The target was a DinB superfamily protein from Planctomycetia, or possibly one domain of it.

Target sequence: MSWNSQQFILEDLNLVHRYTLDMLSHVEDGLWFKQPQPGINTIAWQVGHIALVRYRLCLGLVRGESAGDSQLLPIAEYSRMFGKGSMPAKDPVAEYPSAGELRESLLAVHRQVMEEVPQLAESVLAEPCNITHPLFSTKGQAMRFCSKHEMLHVGQIGLLRRLLHCEIIR

Starting minibinder sequence: GFEEFELLILEALEELAEQNPDEKQFKKLAKLLLQEHQEVMKDFFDDDDDEEELEQLFEYIEEKMDEIFAEVKKKK

The two are predicted to dock like this:
């Protein structure tokens, strides 16, 4: 059986998604908003960031933003709160969505990716991105980069769990 | 491959250094962060050649921690 590019992309995205969920499952919701020291992003920030970036790289960049996408996550709000270069909130409990909302955005974006990406033609994966990035130039490469990006943030959640004295899964 | 992870990890260490004015605290947190990254990557890359390359990557990054901290503090 031969694997196409979509199957490899989805395998990696699924694997890292489950790792993210496993890391979060051992953290009580209230701890998602606790800063272990000033200036360090919270677990809530990491979850919002992961959801936003998966949306951008696997959906928005690939087929453009559509009106229904706001049902997956509040795109403008997540871009402001959790985008690259965003500052940690001074009061995360008051400023960020709840842990339940963040978890649902993470799940909803992943479900949508699992629905849309298998339907993409190989020629779509070879299309150039409409953004300039040092590590990818095509839509397929952007999606492959997404799992690597999330692996980085899983490690940062691991650090946060250690600083908050949570149980270590590995 | 691992060149992408090197760049991502170095960028994360630069951000950590920007958030931590104390070099001792930076090195403590950086070492913990590298341990977490290495554990995650080992779960995803299980070939014997990949494992050796990963160990060499993290050894290289650990050797650069003083340089990373110094470079970030020069930008103040």
């Amino acid at each position: 059986m031969s694997w196409n590019s979509q199957q490899f992309i989805l395998e990696d995205l699924n694997l890292v998604h489950r790792y993210t969920l496993d890391m979060l499952s051992h953290v009580e919701d209230g701890l998602w908003f606790k800063q272990p020291q000033p200036g360090i992003n919270t677990i809530a920030w990491q979850v919002g960031h992961i959801a936003l970036v998966r949306y951008r790289l696997c959906l928005g960049l690939v087929r453009g933003e559509s009106a229904g996408d706001s049902q997956l996550l509040p795109i403008a709000e997540y871009s402001r709160m959790f985008g690259k270069g965003s500052m940690p909130a001074k009061d995360p409990v008051a400023e960020y969505p709840s842990a339940g909302e963040l978890r649902e955005s993470l799940l909803a974006v992943h479900r949508q990716v699992m629905e849309e990406v298998p339907q993409l033609a190989e020629s779509v994966l070879a299309e150039p991105c409409n953004i300039t990035h040092p590590l990818f130039s095509t839509k397929g490469q952007a999606m492959r980069f997404c799992s690597k990006h999330e692996m980085l943030h899983v490690g940062q959640i691991g650090l946060l769990r250690r600083l908050l004295h949570c149980e270590i899964i590995r | 491959g691992f060149e992408e992870f090197e760049l991502l990890i170095l960028e994360a260490l630069e951000e950590l250094a920007e958030q931590n004015p104390d070099e001792k605290q930076f090195k403590k947190l950086a070492k913990l962060l590298l341990q977490e990254h290495q554990e995650v990557m080992k779960d995803f890359f299980d070939d014997d050649d990949d494992e050796e390359e990963l160990e060499q990557l993290f050894e290289y990054i650990e050797e650069k921690m003083d340089e990373i901290f110094a470079e970030v503090k020069k930008k103040k």

All structures and outcomes described here were computed, and none was measured in an experiment.

The first mutant carried E36Y and was predicted to bind more weakly than the starting design. In the binder's second helix, E36 had lain against target G155 and G158 and formed a salt bridge with target R162. Tyrosine still covered the glycines and reached target L159, but it lost R162. The extra nonpolar contact apparently did not make up for the charge pair, and the starting design remained the baseline.

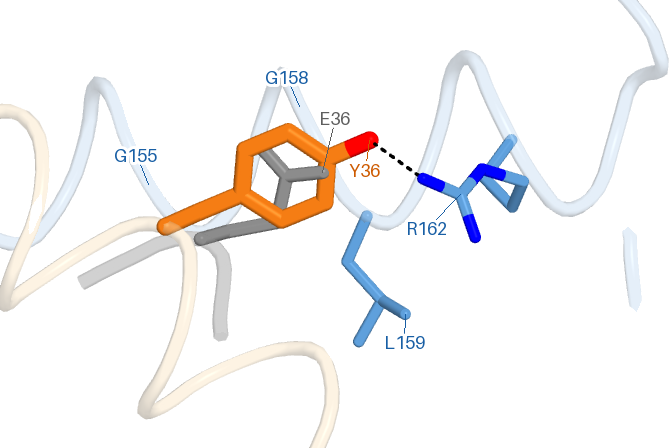
Binder edit E36Y near target G155, G158, L159 and R162, with the old side chain in gray, the new one in orange and target residues in blue. The close-ups each come from a single predicted structure, whose polar contacts are dashed; some don't hold up in repeat predictions, and the text doesn't count them.

With L32M, computed binding went up. On the binder's second helix, leucine had packed only against target L159, whereas methionine also reached target R162 and L163. Its longer, flexible side chain probably spread more easily over the leucines and the nonpolar stem of the arginine. Binder F45 also picked up a contact with target M151. This mutant became the baseline.

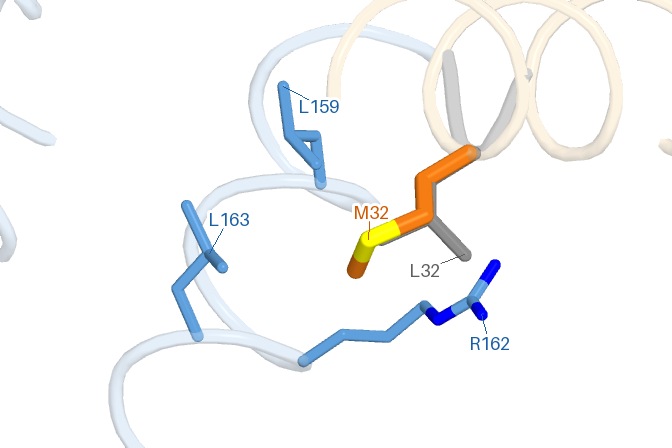
Binder edit L32M beside target L159, R162 and L163.

M32V and D43S together had a negative predicted effect. The shorter valine kept target L159 and R162 but no longer reached L163. Farther along the same helix, serine still touched target Y19 but lacked the hydrogen bond that aspartate had made to it. Binder Q25 also lost its hydrogen bond to target Q37. Either shortened side chain could have been responsible, and neither edit was kept.

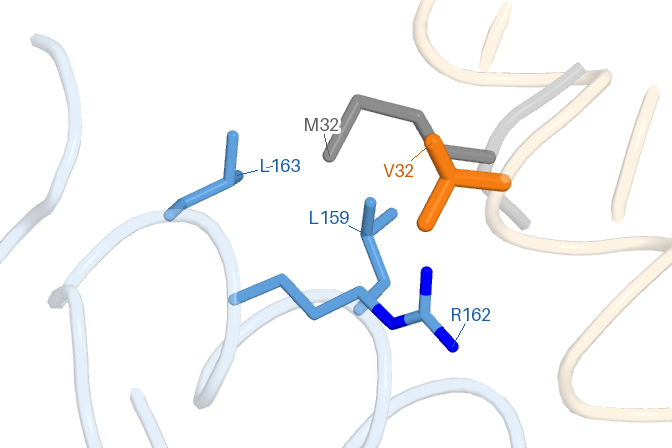
Binder edit M32V with target L159, R162 and L163.

The mutant combining E4H and F5T, near the start of the binder's first helix, was strongly disfavored by the calculation. Histidine stayed against target L135 and hydrogen-bonded to its backbone, but gave up the salt bridge that E4 had made with target K148. F5 had packed against target K148 and M151, while the small threonine made no lasting contact. Releasing K148 at both positions may have loosened this end of the helix, although the edits could not be judged separately. The baseline stayed as it was.

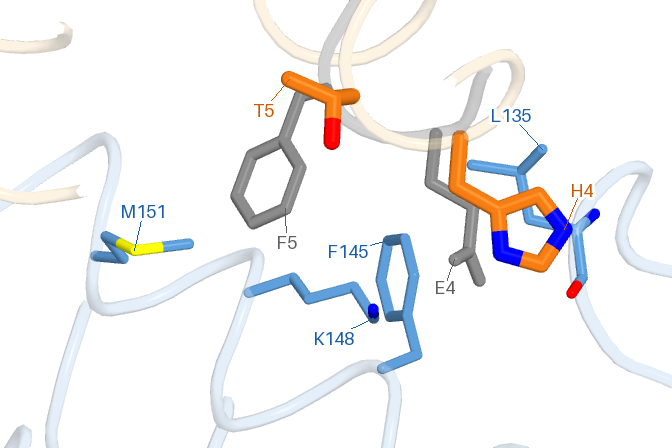
Binder edits E4H and F5T near target L135, F145, K148 and M151.

N20I with Q35E was predicted to be beneficial. In the loop between the binder's helices, isoleucine gave up the asparagine's hydrogen bond to target Q37 and only grazed target Q37 and I40. On the second helix, the hydrogen bond from Q35 to target R162 became a salt bridge, placing another acidic side chain at that arginine alongside binder E36. The charge pair seemed the likelier source of the gain, but neither edit was tested alone. Both entered the baseline.

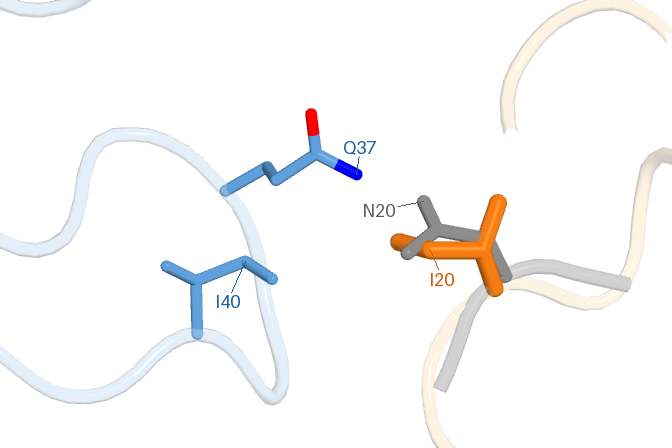
Binder edit N20I next to target Q37 and I40.

F5M left computed binding about the same. Methionine held on to target K148 but lost the contact that the phenylalanine ring had made with target M151. This suggested that the position needed neither an aromatic ring nor that particular contact. The baseline kept F5.

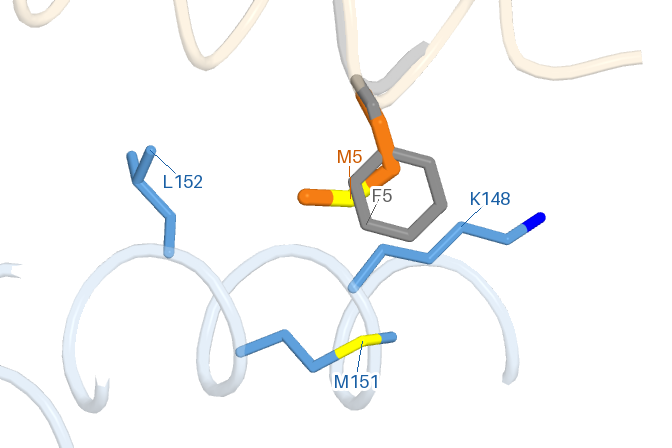
Binder edit F5M with target K148, M151 and L152.

For A12F combined with V40L, computed binding went down. In the binder's first helix, A12 had only brushed target Q156, and phenylalanine now packed against it. In the second helix, leucine met the same target residues as valine had: Y19, M151 and V154. Nearby, binder F44 lost target V16 and Y19 and touched target D12 instead. The larger leucine may have displaced F44, or the new ring may have been a poor partner for the polar Q156. Both edits were dropped.

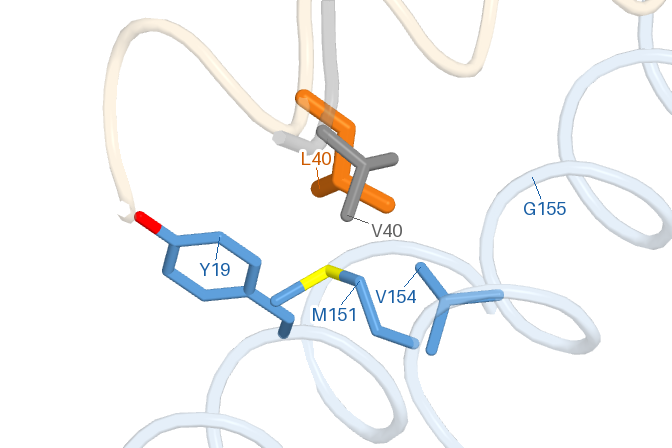
Binder edit V40L among target Y19, M151, V154 and G155.

The predicted effect of E35M was strongly negative. The glutamate's salt bridge with target R162 gave way to a glancing contact from methionine, and binder V40 lost its packing against target Y19. Methionine has similar reach but no charge, so this single edit pointed to the charge pair as the main value of E35, which stayed in the baseline.

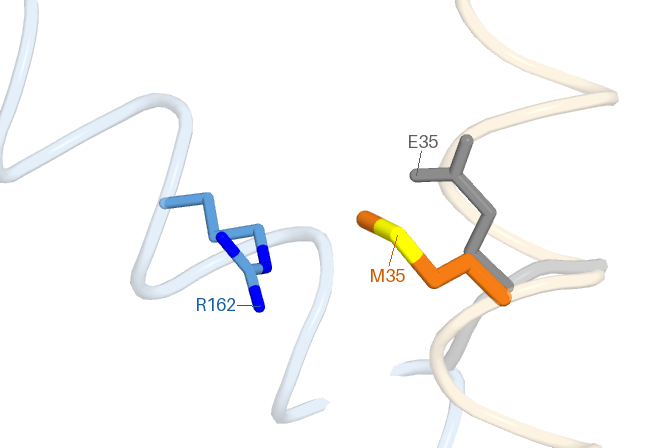
Binder edit E35M beside target R162.

L16Y was predicted to be neutral. Late in the binder's first helix, leucine had scarcely reached target I40, while tyrosine packed against both I40 and L159 of the target. The contacts did not explain why this added packing brought no gain. The edit was not carried forward.

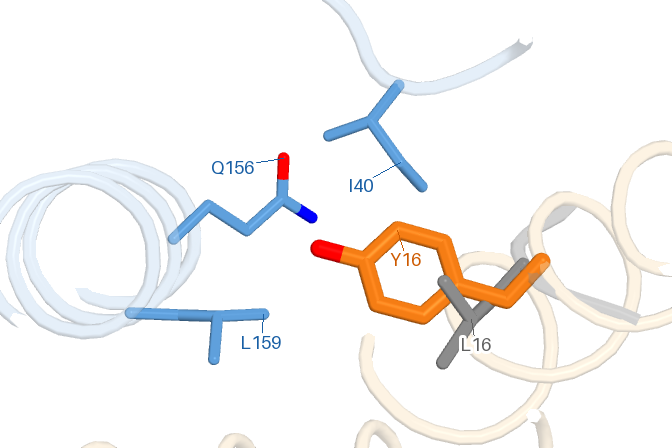
Binder edit L16Y near target I40, Q156 and L159.

The E35L mutant was predicted to bind much more weakly. Leucine lost the salt bridge with target R162 and found no stable partner, and binder V40 again slipped off target Y19. A new salt bridge between binder E39 and target R170 was evidently no substitute. As with methionine, a nonpolar side chain seemed ill suited to a position facing the arginine's charged tip. The baseline retained E35.

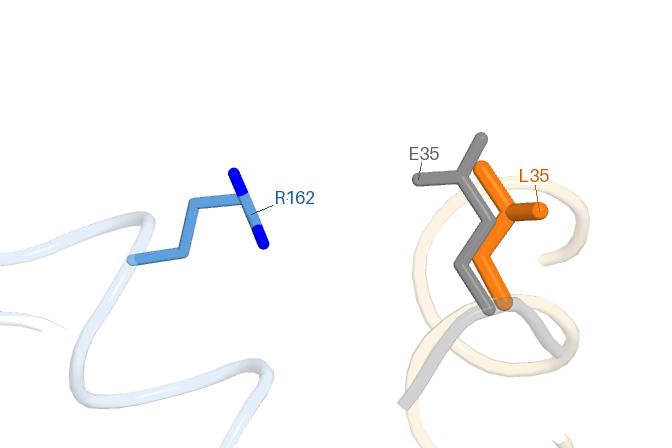
Binder edit E35L beside target R162.

L29M paired with F44W was disfavored by the calculation. Early in the binder's second helix, methionine kept the leucine's contact with target L163 and added target Q37. At the far end, tryptophan kept the phenylalanine's contacts with target L15, V16, Y19 and M151 and added target D12. Binder Q19 shifted from target G39 to target I40. The contacts offered no clear cause, though the bulkier ring may have fitted less well or crowded the charged D12. Neither edit was adopted.

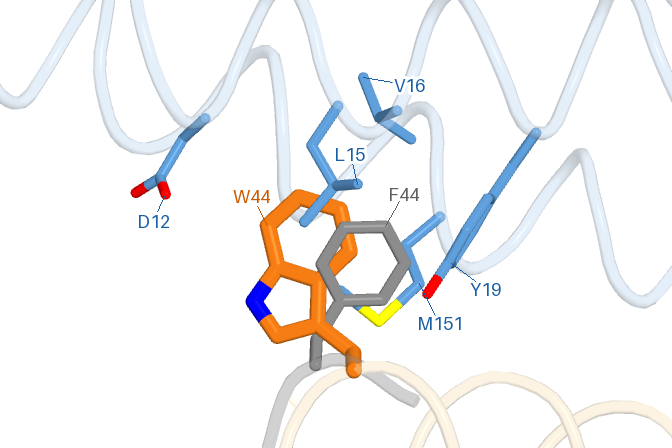
Binder edit F44W with target D12, L15, V16, Y19 and M151.

With L29I and V40W, computed binding fell sharply. Isoleucine kept target L163 and added target L159. Tryptophan touched target Y19, M151 and V154, just as valine had, but one helical turn away binder D43 lost its hydrogen bond to target Y19 and binder F44 lost target V16. As in the mutant containing V40L, a larger residue at position 40 coincided with disturbed neighbors. That suggested limited room, although L29I could also have contributed. The baseline was unchanged.

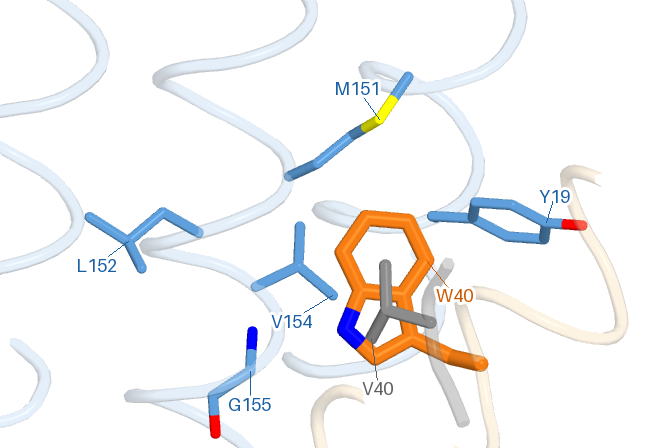
Binder edit V40W among target Y19, M151, L152, V154 and G155.

F5L together with F44V was predicted to be highly deleterious. Leucine at position 5 left target K148 and M151 and only skimmed target L152. Valine at position 44 withdrew from target L15, V16 and Y19, keeping just a faint contact with M151. Binder V40 also lost target Y19 and V154. Since F5M had been tolerated, the vacated hydrophobic patch at position 44 was a plausible main cause, but leucine, unlike methionine, had also let go of K148. Both phenylalanines stayed in the baseline.

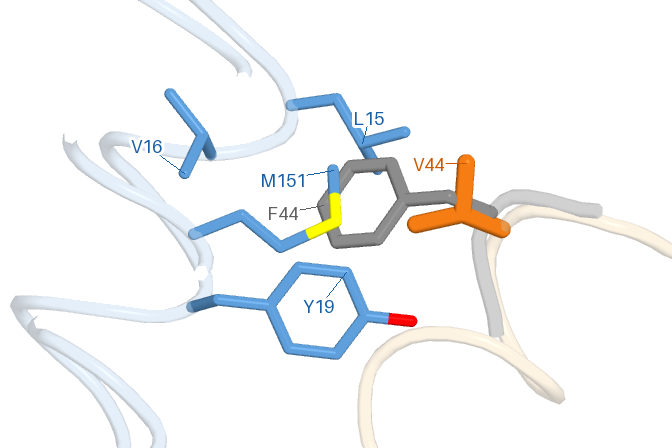
Binder edit F44V with target L15, V16, Y19 and M151.

The A12Q mutant was predicted to bind more tightly. Where alanine had hardly reached target Q156, glutamine packed against it and hydrogen-bonded both to it and to the backbone of target L152. Binder L8 also gained a contact with target L135. The amide probably suited this polar spot because it satisfied hydrogen-bonding groups that neither alanine nor the earlier phenylalanine could. A12Q joined the baseline.

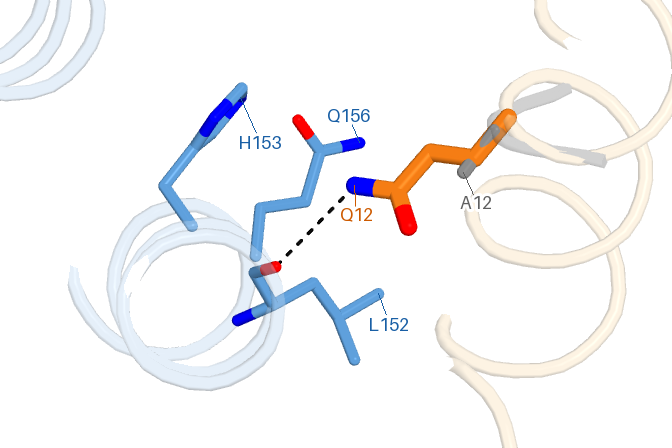
Binder edit A12Q near target L152, H153 and Q156.

Combining E36Y with F44H had a negative predicted effect. In this baseline, E36 formed salt bridges with target R162 and R170. Tyrosine kept the packing along target G155, G158, L159 and R162, but offered only a hydrogen bond to R162 in place of the charge pairs. Histidine at position 44 gained a hydrogen bond to target Y19 and lost target V16. Binder E35 also lost its salt bridge, and binder Q12 its hydrogen bond to target Q156. E36Y alone had been disfavored earlier, so it could have accounted for the decline, leaving the effect of F44H uncertain. Neither edit was kept.

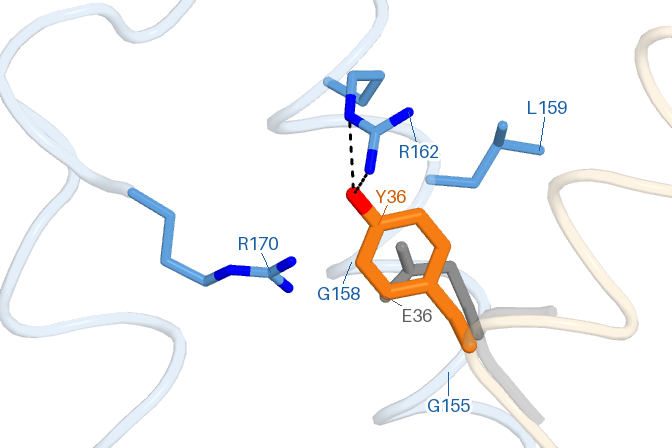
Binder edit E36Y with target G155, G158, L159, R162 and R170.

F5E made no appreciable difference to computed binding. Glutamate lost target M151 but still packed against target K148 and L152, and it added a salt bridge with K148. Binder M41 gained a contact with target M151, while binder F44 lost target V16. The charge pair may have roughly offset the lost hydrophobic packing. The baseline kept F5.

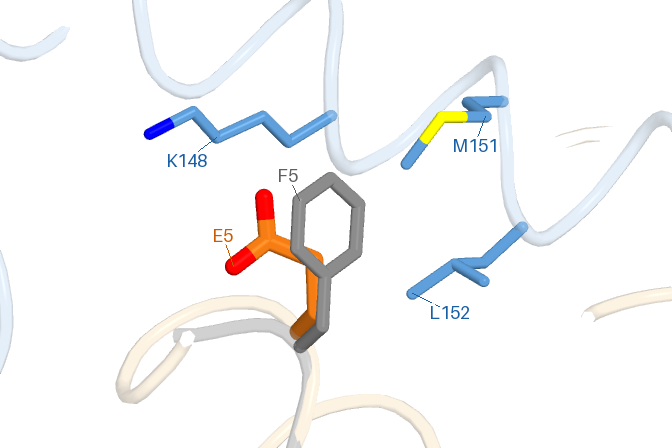
Binder edit F5E with target K148, M151 and L152.

The best design overall was the baseline carrying A12Q, N20I, L32M and Q35E. It was predicted to bind far more tightly than the starting design, and its interface was modelled with confidence.

Final minibinder sequence: GFEEFELLILEQLEELAEQIPDEKQFKKLAKMLLEEHQEVMKDFFDDDDDEEELEQLFEYIEEKMDEIFAEVKKKK

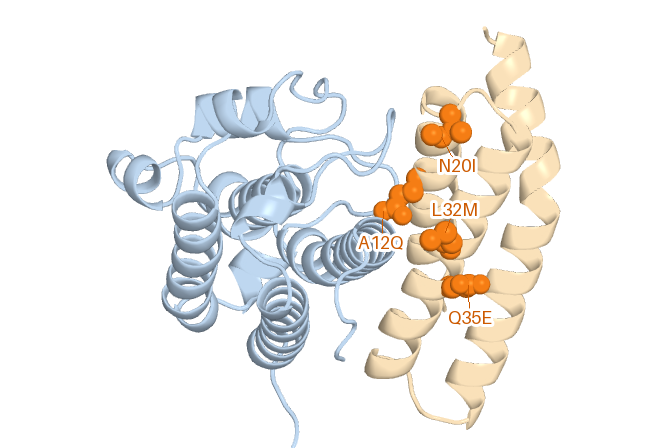
The whole final complex, with the target in pale blue, the binder in pale orange and side chains that differ from the start as orange spheres.

For this target, the predictions favored a binder gripping the helix that includes target K148 through L163 with a mix of charge pairs, hydrogen bonds and fitted nonpolar packing. The clearest preference was for glutamate at binder positions 35 and 36, facing target R162 and, for position 36, also R170. Nonpolar residues at 35 and tyrosine at 36 were disfavored. Single edits also supported a long, flexible methionine at binder position 32, across target L159, R162 and L163, and a hydrogen-bonding glutamine at position 12, against target Q156 and the L152 backbone.

Around target L15, V16, Y19 and V154, the calculations favored keeping the binder's compact V40, hydrogen-bonding D43 and aromatic F44. Larger residues at 40, serine at 43 and replacements at 44 all appeared in disfavored mutants, though always alongside another edit. At the other end, binder E4 paired with target K148, and position 5 accepted phenylalanine, methionine or glutamate, each of which stayed against that lysine. Binder L7, L8, L29, L33 and H37 supplied further packing, but no edit isolated their contributions. Overall, the predictions argued against giving up the salt bridges, losing contact with K148 or adding bulk merely to touch more of the target.